# Reshaping a minibinder at its helical interface

The target is methionine--tRNA ligase subunit beta from a Candidatus Lokiarchaeota archaeon, possibly just one domain of it.

Target sequence: MIKMKKSQKELVSIDDFTKIDIRIGKIKEVEIVPNSNKLFKMVIDIKEKELQCVAGLRDYYTADKLKNKLVPLIINLEPAKIRGVKSEGMLLAAQDKNKVKILTPEEDVEVGAIVR

Starting minibinder: SAQARLAKYLIRRIQALDERLDTTPLSPGERRRTLAEVRRLIRRLRNEAGGDNPYVAHMLVLFEDVLKNHEAQ

Backbone model:
């Protein structure tokens, strides 16, 4: 068994992983969250519905750069409310050094595609 | 896990206080005390609830931005 670095997380069961619903969504609308410095609110189409999501992407992206992107998101988190704005999912992004970078499919996929 | 339960509790408390700051007319003293509590809860979330958890890290970005904005008003 290869020993991991000291800060590694515990292993997860496949049963725990199966509880997480991850879809590819299409970013339809991107707006600044009022009275915030770093936050966008986004309306994301996942085929059977649209979800609103809040993310701290303003330091890295303009709204135009995000609009129409296909992105993976977790759709079954408990909703959060931030500055009166409801967030219904979490866009998955990569932390690269001091920057946050969005992820996209290598090739286009249908909106609502399951990520597994 | 105990850490996940703590994170859930802290996140809900911070959200409730953020909503109060936005929707309730608070005296200057009440506002100061509420902001101090938000700051304290954010510190606990960062230090005690696993800042390397991706969901906690995501929420910290949101909450720290919100706190900074409230403090600038």
């Amino acid at each position: 068994m290869i020993k991991m670095k000291k800060s590694q997380k515990e292993l997860v069961s496949i049963d725990d992983f199966t509880k997480i619903d991850i879809r590819i969504g299409k970013i339809k609308e991107v707006e600044i969250v009022p009275n915030s410095n770093k936050l966008f609110k986004m309306v994301i189409d996942i085929k059977e519905k649209e979800l609103q999501c809040v993310a701290g992407l303003r330091d890295y992206y303009t709204a135009d750069k995000l609009k129409n992107k296909l992105v993976p998101l977790i759709i079954n988190l408990e909703p959060a409310k931030i500055r009166g704005v409801k967030s219904e999912g979490m866009l998955l992004a990569a932390q690269d050094k001091n920057k946050v970078k969005i992820l996209t499919p290598e090739e286009d996929v249908e909106v609502g595609a399951i990520v597994r | 896990s105990a850490q996940a339960r703590l994170a859930k509790y802290l996140i809900r408390r911070i959200q409730a206080l953020d909503e109060r700051l936005d929707t309730t007319p608070l005296s200057p003293g009440e506002r100061r005390r509420t902001l101090a509590e938000v700051r304290r809860l954010i510190r606990r979330l960062r230090n005690e609830a696993g800042g390397d958890n991706p969901y906690v890290a995501h929420m910290l970005v949101l909450f720290e931005d919100v706190l900074k904005n409230h403090e600038a008003q």

Every structure and binding outcome here is a computed prediction, and none has been measured.

## Helix 1 and the middle of helix 3

Our first trial puts K8R and E19F into the binder's helix 1, and the pair is predicted to stabilize the complex. K8 forms a salt bridge with the target's E78, and arginine keeps it, perhaps with better geometry from its broad guanidinium group. E19 only grazes the target's K81, while F19 has no lasting contact. We can't divide the credit, so both carry forward into the baseline, our best design so far.

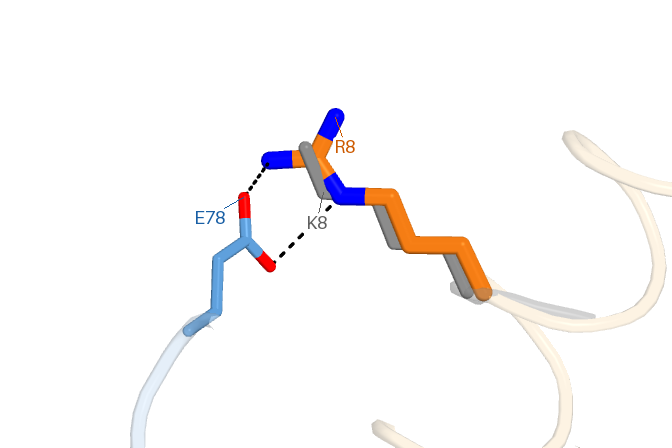
K8R beside the target's E78, with the old side chain gray, the new one orange and target residues blue. Each close-up shows one of several predicted models, with close polar atoms joined by dashes; the text counts only contacts that most of the models share.

Next come Y55F, M59Q and L62I in helix 3. The variant ranks far lower, with no reliable placement on the target. In the baseline, Y55 rests on the target's L77, M59 brushes A80 and I82, and L62 sits among L39, V54, A55 and I82. Isoleucine branches closer to the backbone and may fit that hydrophobic patch poorly, but the lost tyrosine hydroxyl or the polar glutamine could matter too.

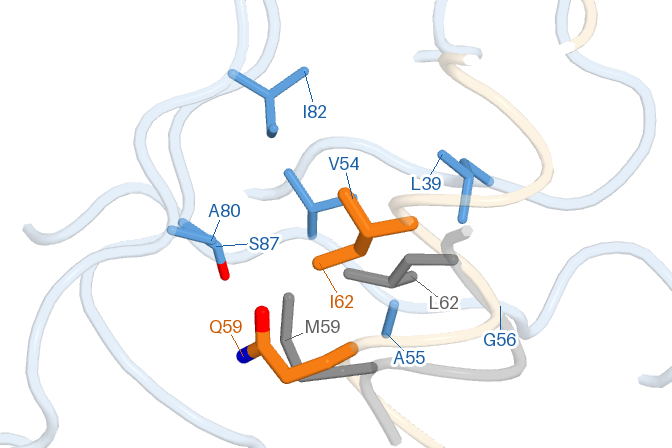
L62I and M59Q, with target residues including L39, V54, A55, A80 and I82.

D22E with D52P is expected to give a weaker binder. Both positions keep their contacts: a salt bridge to the target's R83 from position 22, and a backbone hydrogen bond to its K9 from loop position 52. Elsewhere, the binder's D18 and N69 lose their salt bridge and hydrogen bond to R83, H70 trades packing for a hydrogen bond there, and M59 settles against the target's A80. The longer glutamate may shift an arginine that several residues share.

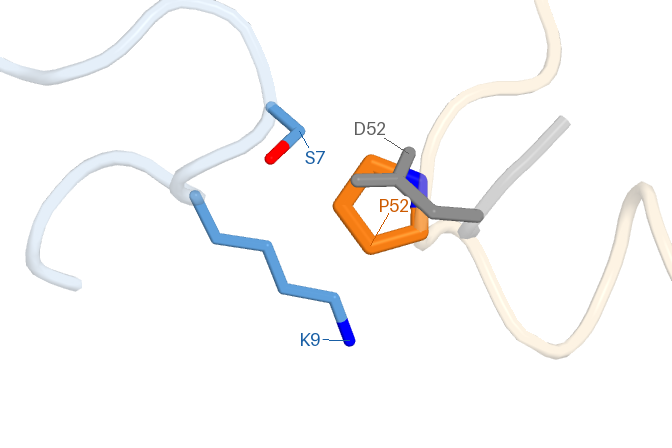
D52P near the target's S7 and K9.

Pairing Q15M with D22E also ranks lower than the baseline. Methionine still lies against the target's A80, but cannot replace glutamine's hydrogen bond to the K81 backbone. E22 keeps its bridge to the target's R83, while D18 again loses its own, which fits the idea that the longer acid disturbs this cluster. In helix 3, L62 and D65 also shed some packing, though D65 gains a hydrogen bond to the target's S36.

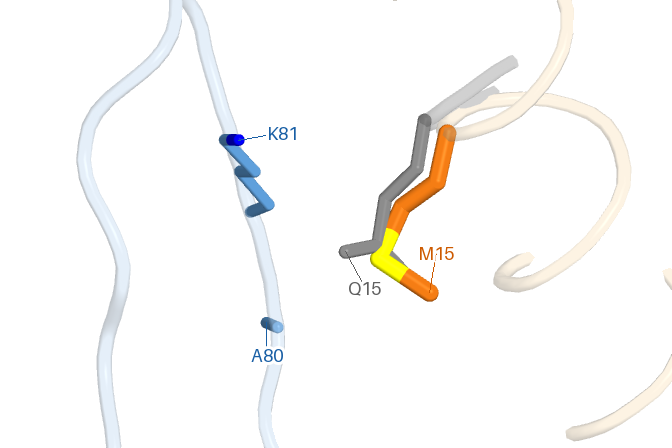
Q15M beside the target's A80 and K81.

Now take Y55V and H58Y, which are predicted to be very harmful. The original rings lie against the target's L77 and M90, respectively, and the variant has no trustworthy bound structure. Valine may be too short to reach L77, or tyrosine too large beside M90.

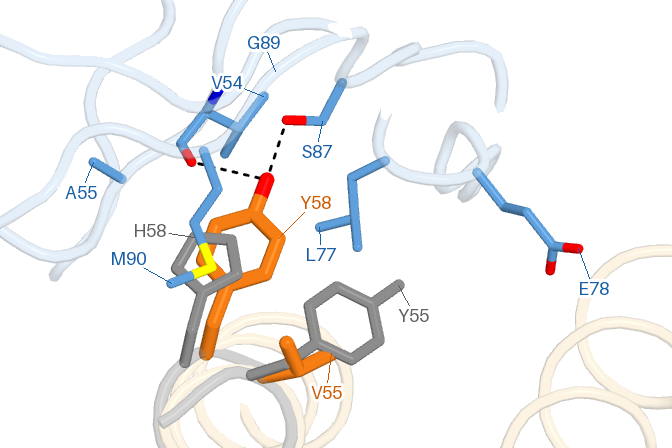
H58Y and Y55V, with target residues including L77, E78 and M90.

## The contacts with the target's loops

R8V and D22V together are predicted to destabilize the complex severely, leaving its arrangement uncertain. R8 pairs with the target's E78 and D22 with its R83. Valine can form neither salt bridge and is a poor helix former, so helix 1 plausibly loses its grip near both ends.

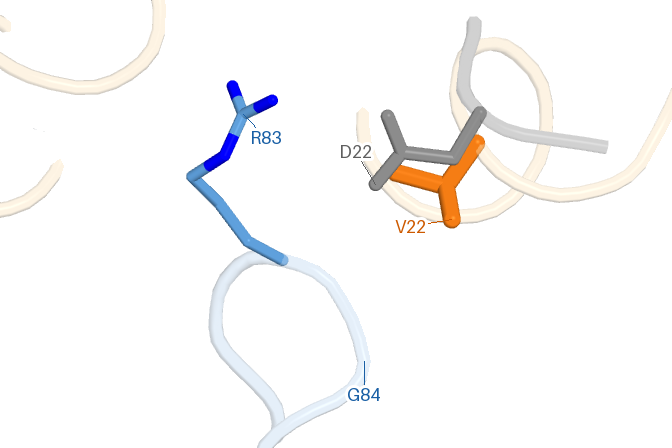
D22V near the target's R83 and G84.

The combination of D18L, N69G and H70L is predicted to be harmful. D18 engages both the backbone and the charge of the target's R83, whereas L18 makes no persistent contact. N69 hydrogen-bonds to the target's N35 backbone and R83, while glycine merely skims N35. L70 still leans on R83, as histidine does. The binder's D22 and D65 pick up hydrogen bonds, but Q15 loses one. Packing alone seems a poor substitute for the polar network here.

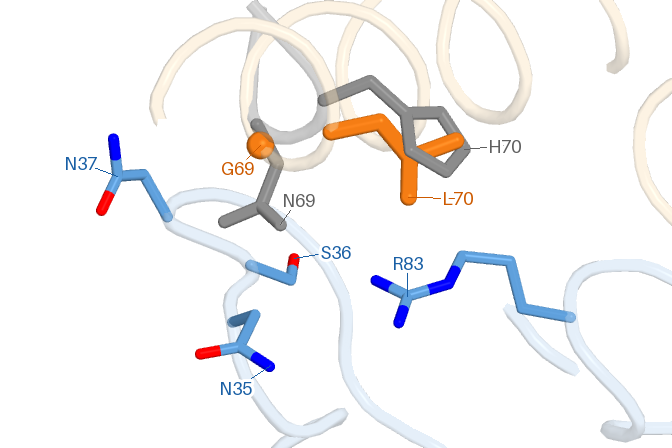
N69G and H70L beside the target's N35, S36, N37 and R83.

With L62F and D65Y, we expect a much weaker binder, and no dependable docking emerges. L62 fills the hydrophobic patch, while D65 nestles against the target's S36 to L39 and hydrogen-bonds to the backbone of N37 and K38. A small carboxylate suits a loop that offers backbone NH groups. Aromatic rings may crowd either site.

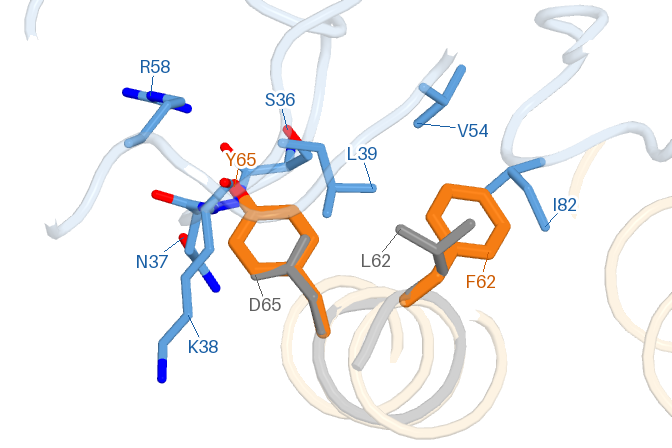
D65Y and L62F laid onto the earlier design's pose, with target residues including N37, K38, L39, V54 and I82.

I11M, Q15E and E64D come next, and this design ranks higher. Positions 11 and 64 have no stable contact with the target before or after. E15 preserves glutamine's packing against the target's A80 and its hydrogen bond to the K81 backbone. A negative charge may suit this lysine- and arginine-bearing stretch, but the unchanged contacts don't explain the gain. All three mutations join the baseline.

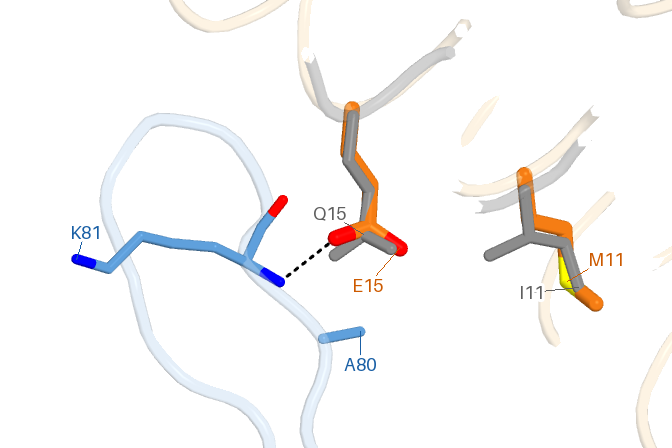
Q15E and I11M, with the target's A80 and K81.

## The target-facing side of helix 3

D65R plus K68T is predicted to destabilize the complex greatly, and the binder's position becomes unclear. K68 has only a glancing contact with the target's N37, so suspicion falls mainly on position 65. Arginine is long and positive, and cannot accept the hydrogen bonds that aspartate appears to take from the target's backbone at N37 and K38.

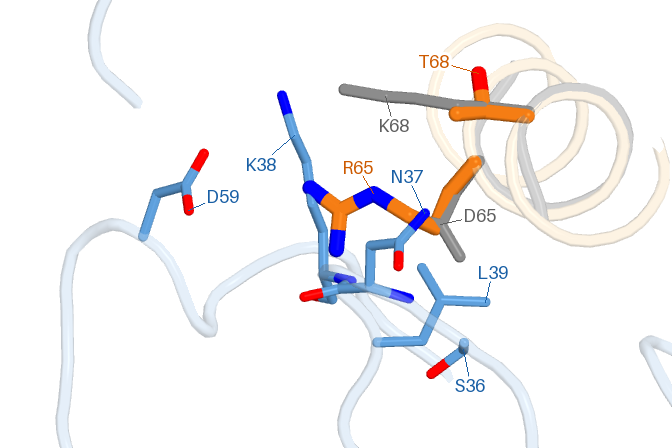
D65R and K68T laid onto the earlier design's pose, with the target's S36 to L39 and D59.

Y55E with V61L ranks far below the baseline and yields no credible complex. Glutamate puts a charge where a ring covers the target's L77, close to the acidic E78. V61 hardly meets the target's G56, yet a larger leucine could crowd that spot. Either change might be responsible.

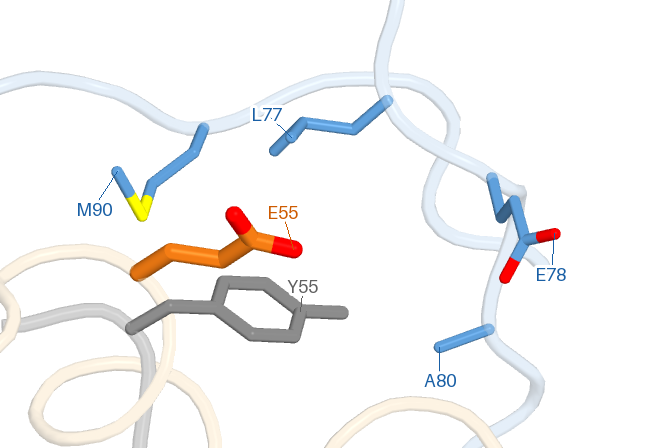
Y55E among the target's L77, E78, A80 and M90.

A much weaker binder is expected from L62K, D65E and K68Q, for which the binding mode is unresolved. Lysine brings charge to leucine's nonpolar seat on the target's V54, A55 and I82. E65 keeps aspartate's charge but may overshoot the backbone of the target's N37 and K38. Position 68 has just a marginal contact to lose.

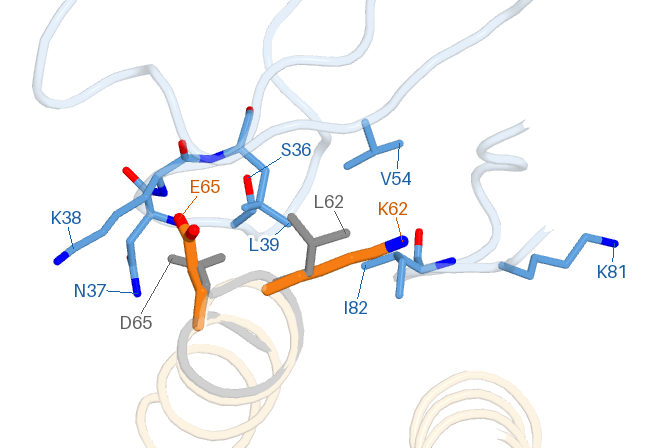
D65E and L62K laid onto the earlier design's pose, with target residues including N37, K38, L39, V54 and I82.

Then we have D22Y, L62E and N69D, predicted to be strongly harmful, with no convincing fit to the target. Tyrosine cannot keep D22's salt bridge to the target's R83, and aspartate lacks the amide with which N69 probably donates to the N35 backbone. Glutamate at 62 would bury a charge in the hydrophobic patch, likely as costly as burying lysine.

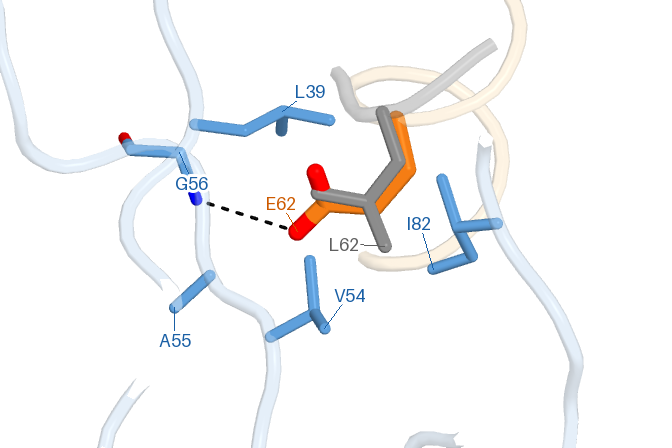
L62E among the target's L39, V54, A55, G56 and I82.

## The periphery and the length of helix 3

F19E restores the starting residue in helix 1, and V38M changes helix 2. Together they are predicted to be helpful. Neither position holds a steady contact with the target in either design, although the binder's N69 gains a hydrogen bond to the target's N37. The effect is presumably indirect, perhaps through methionine's greater comfort in a helix. Both mutations enter the baseline, and F19 proves dispensable in this setting.

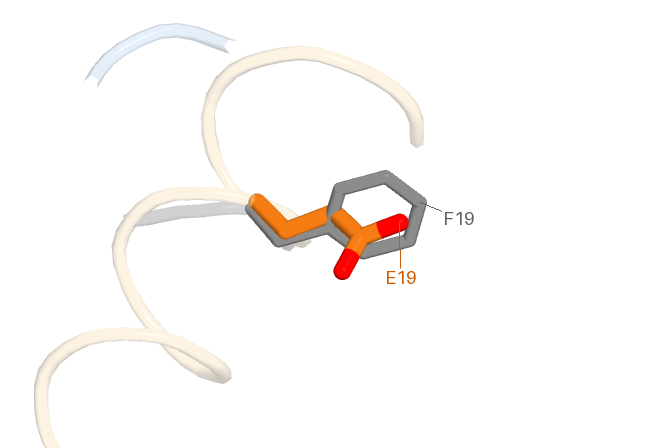
F19E, with no target residue close enough to be drawn.

F63I and D65K drop the design far lower in the ranking, and it cannot be placed with confidence. F63 lies against the target's I82, which a shorter, branched residue may cover less well. Lysine removes D65's hydrogen bond acceptors and brings a positive charge up to the target's K38.

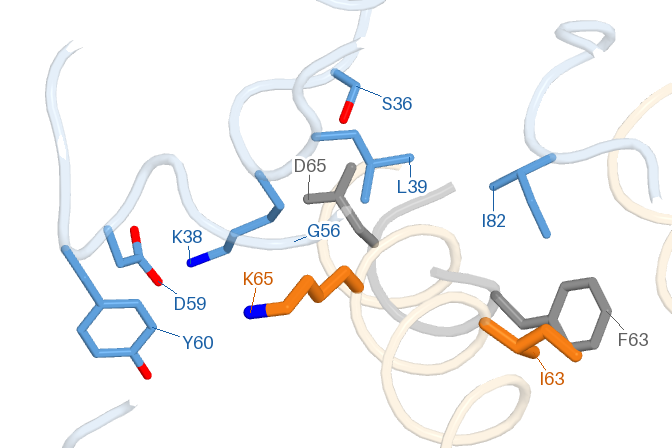
D65K and F63I, with target residues including S36, K38, L39 and I82.

Changing the same positions with F63T and D65H is also predicted to be very harmful, again without a well-defined complex. Threonine offers the target's I82 little nonpolar surface, and a histidine ring is unlikely to mimic a carboxylate against the N37 and K38 backbone. Since F63 changes only alongside D65, its own importance remains uncertain.

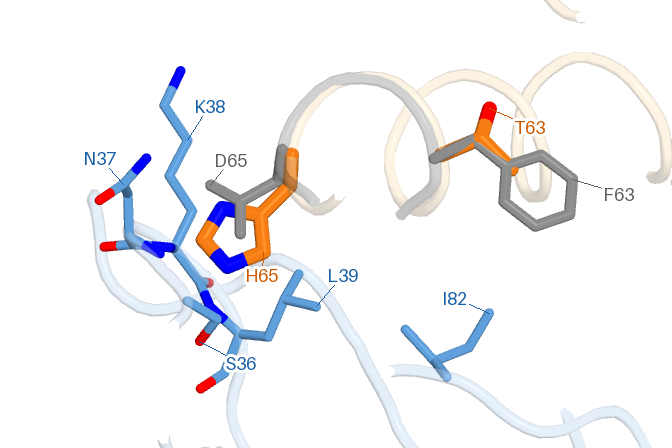
D65H and F63T laid onto the earlier design's pose, with the target's S36 to L39 and I82.

P54R with K68I is predicted to be harmless, ranking about level with the baseline. P54 just brushes the target's K9 and M90, while arginine presses against K9, adding contact but bringing like charges together. I68 stays as marginal to the target's N37 as lysine. The binder's Y55 and D65 gain packing, L62 loses some, and N69 gives up hydrogen bonds. These effects may cancel, and the baseline stays as it is.

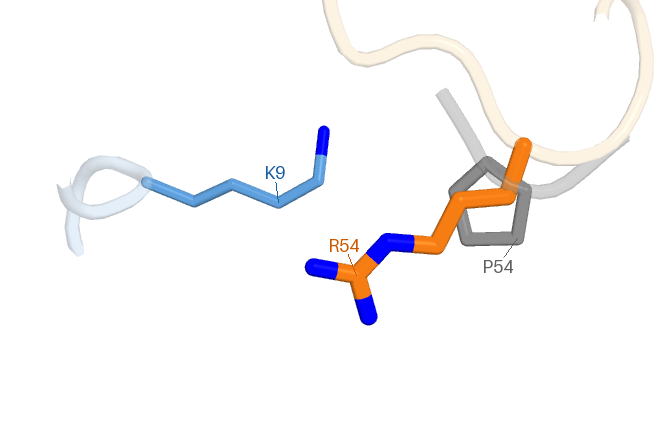
P54R beside the target's K9.

Y55F and D65E are expected to make a far weaker binder, one with no reliable bound position. Both look conservative. Phenylalanine keeps a ring for the target's L77 and drops only the hydroxyl, while glutamate adds a single methylene at the N37 and K38 backbone. At least one of these details seems to matter greatly, though neither is tested alone.

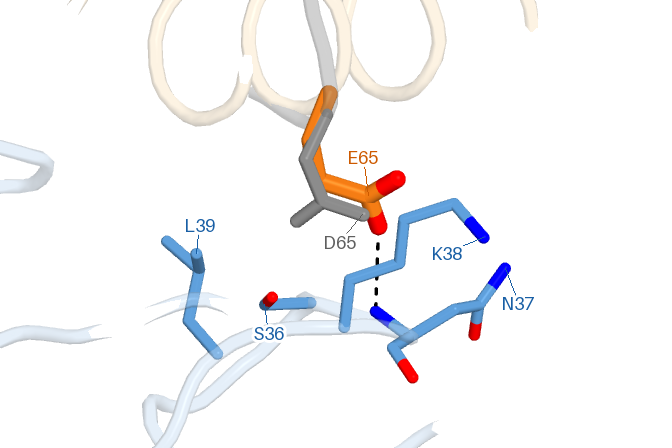
D65E beside the target's S36, N37, K38 and L39.

## What the predictions favor

The best design overall is the baseline formed by F19E and V38M. It differs from the start by K8R, I11M, Q15E, V38M and E64D, ranks far higher, and has a confidently predicted interface.

Final sequence: SAQARLARYLMRRIEALDERLDTTPLSPGERRRTLAEMRRLIRRLRNEAGGDNPYVAHMLVLFDDVLKNHEAQ

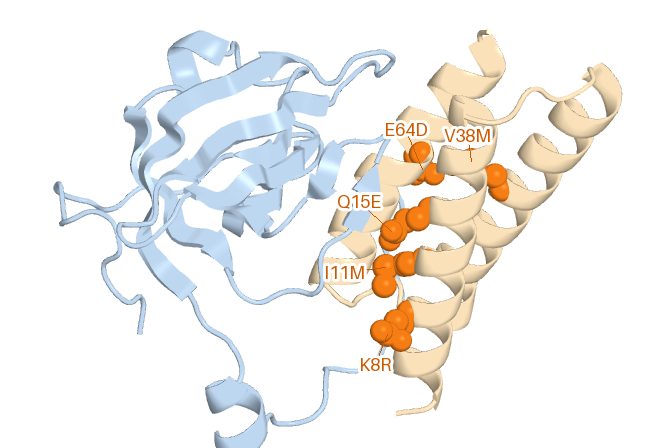
The whole final complex, with the target pale blue, the binder pale orange and side chains that differ from the start as orange spheres.

Against this target, the predictions favor a hydrophobic center on helix 3. The binder's L62 fits among the target's L39, V54, A55 and I82, supported by Y55 on L77, H58 on M90, M59 on A80 and F63 on I82. Beside it, position 65 appears to need a short aspartate for the backbone of the target's N37 and K38. Every variant altering Y55, L62 or D65 ranks far lower, although each carries other mutations too.

Around that center, the models prefer matched polar partners. The binder's R8 and R12 pair with the target's E78, and E15 hydrogen-bonds to the K81 backbone. The target's R83 takes salt bridges from the short acids D18 and D22, a hydrogen bond from N69, and packing from V66 and H70.

The predictions argue against charge, extra bulk or altered branching at 62, longer or positive residues at 65, and hydrophobic replacements for the polar contacts of helix 1. Even conservative swaps deserve caution at the center. The favored changes instead preserve existing contacts or lie away from the target.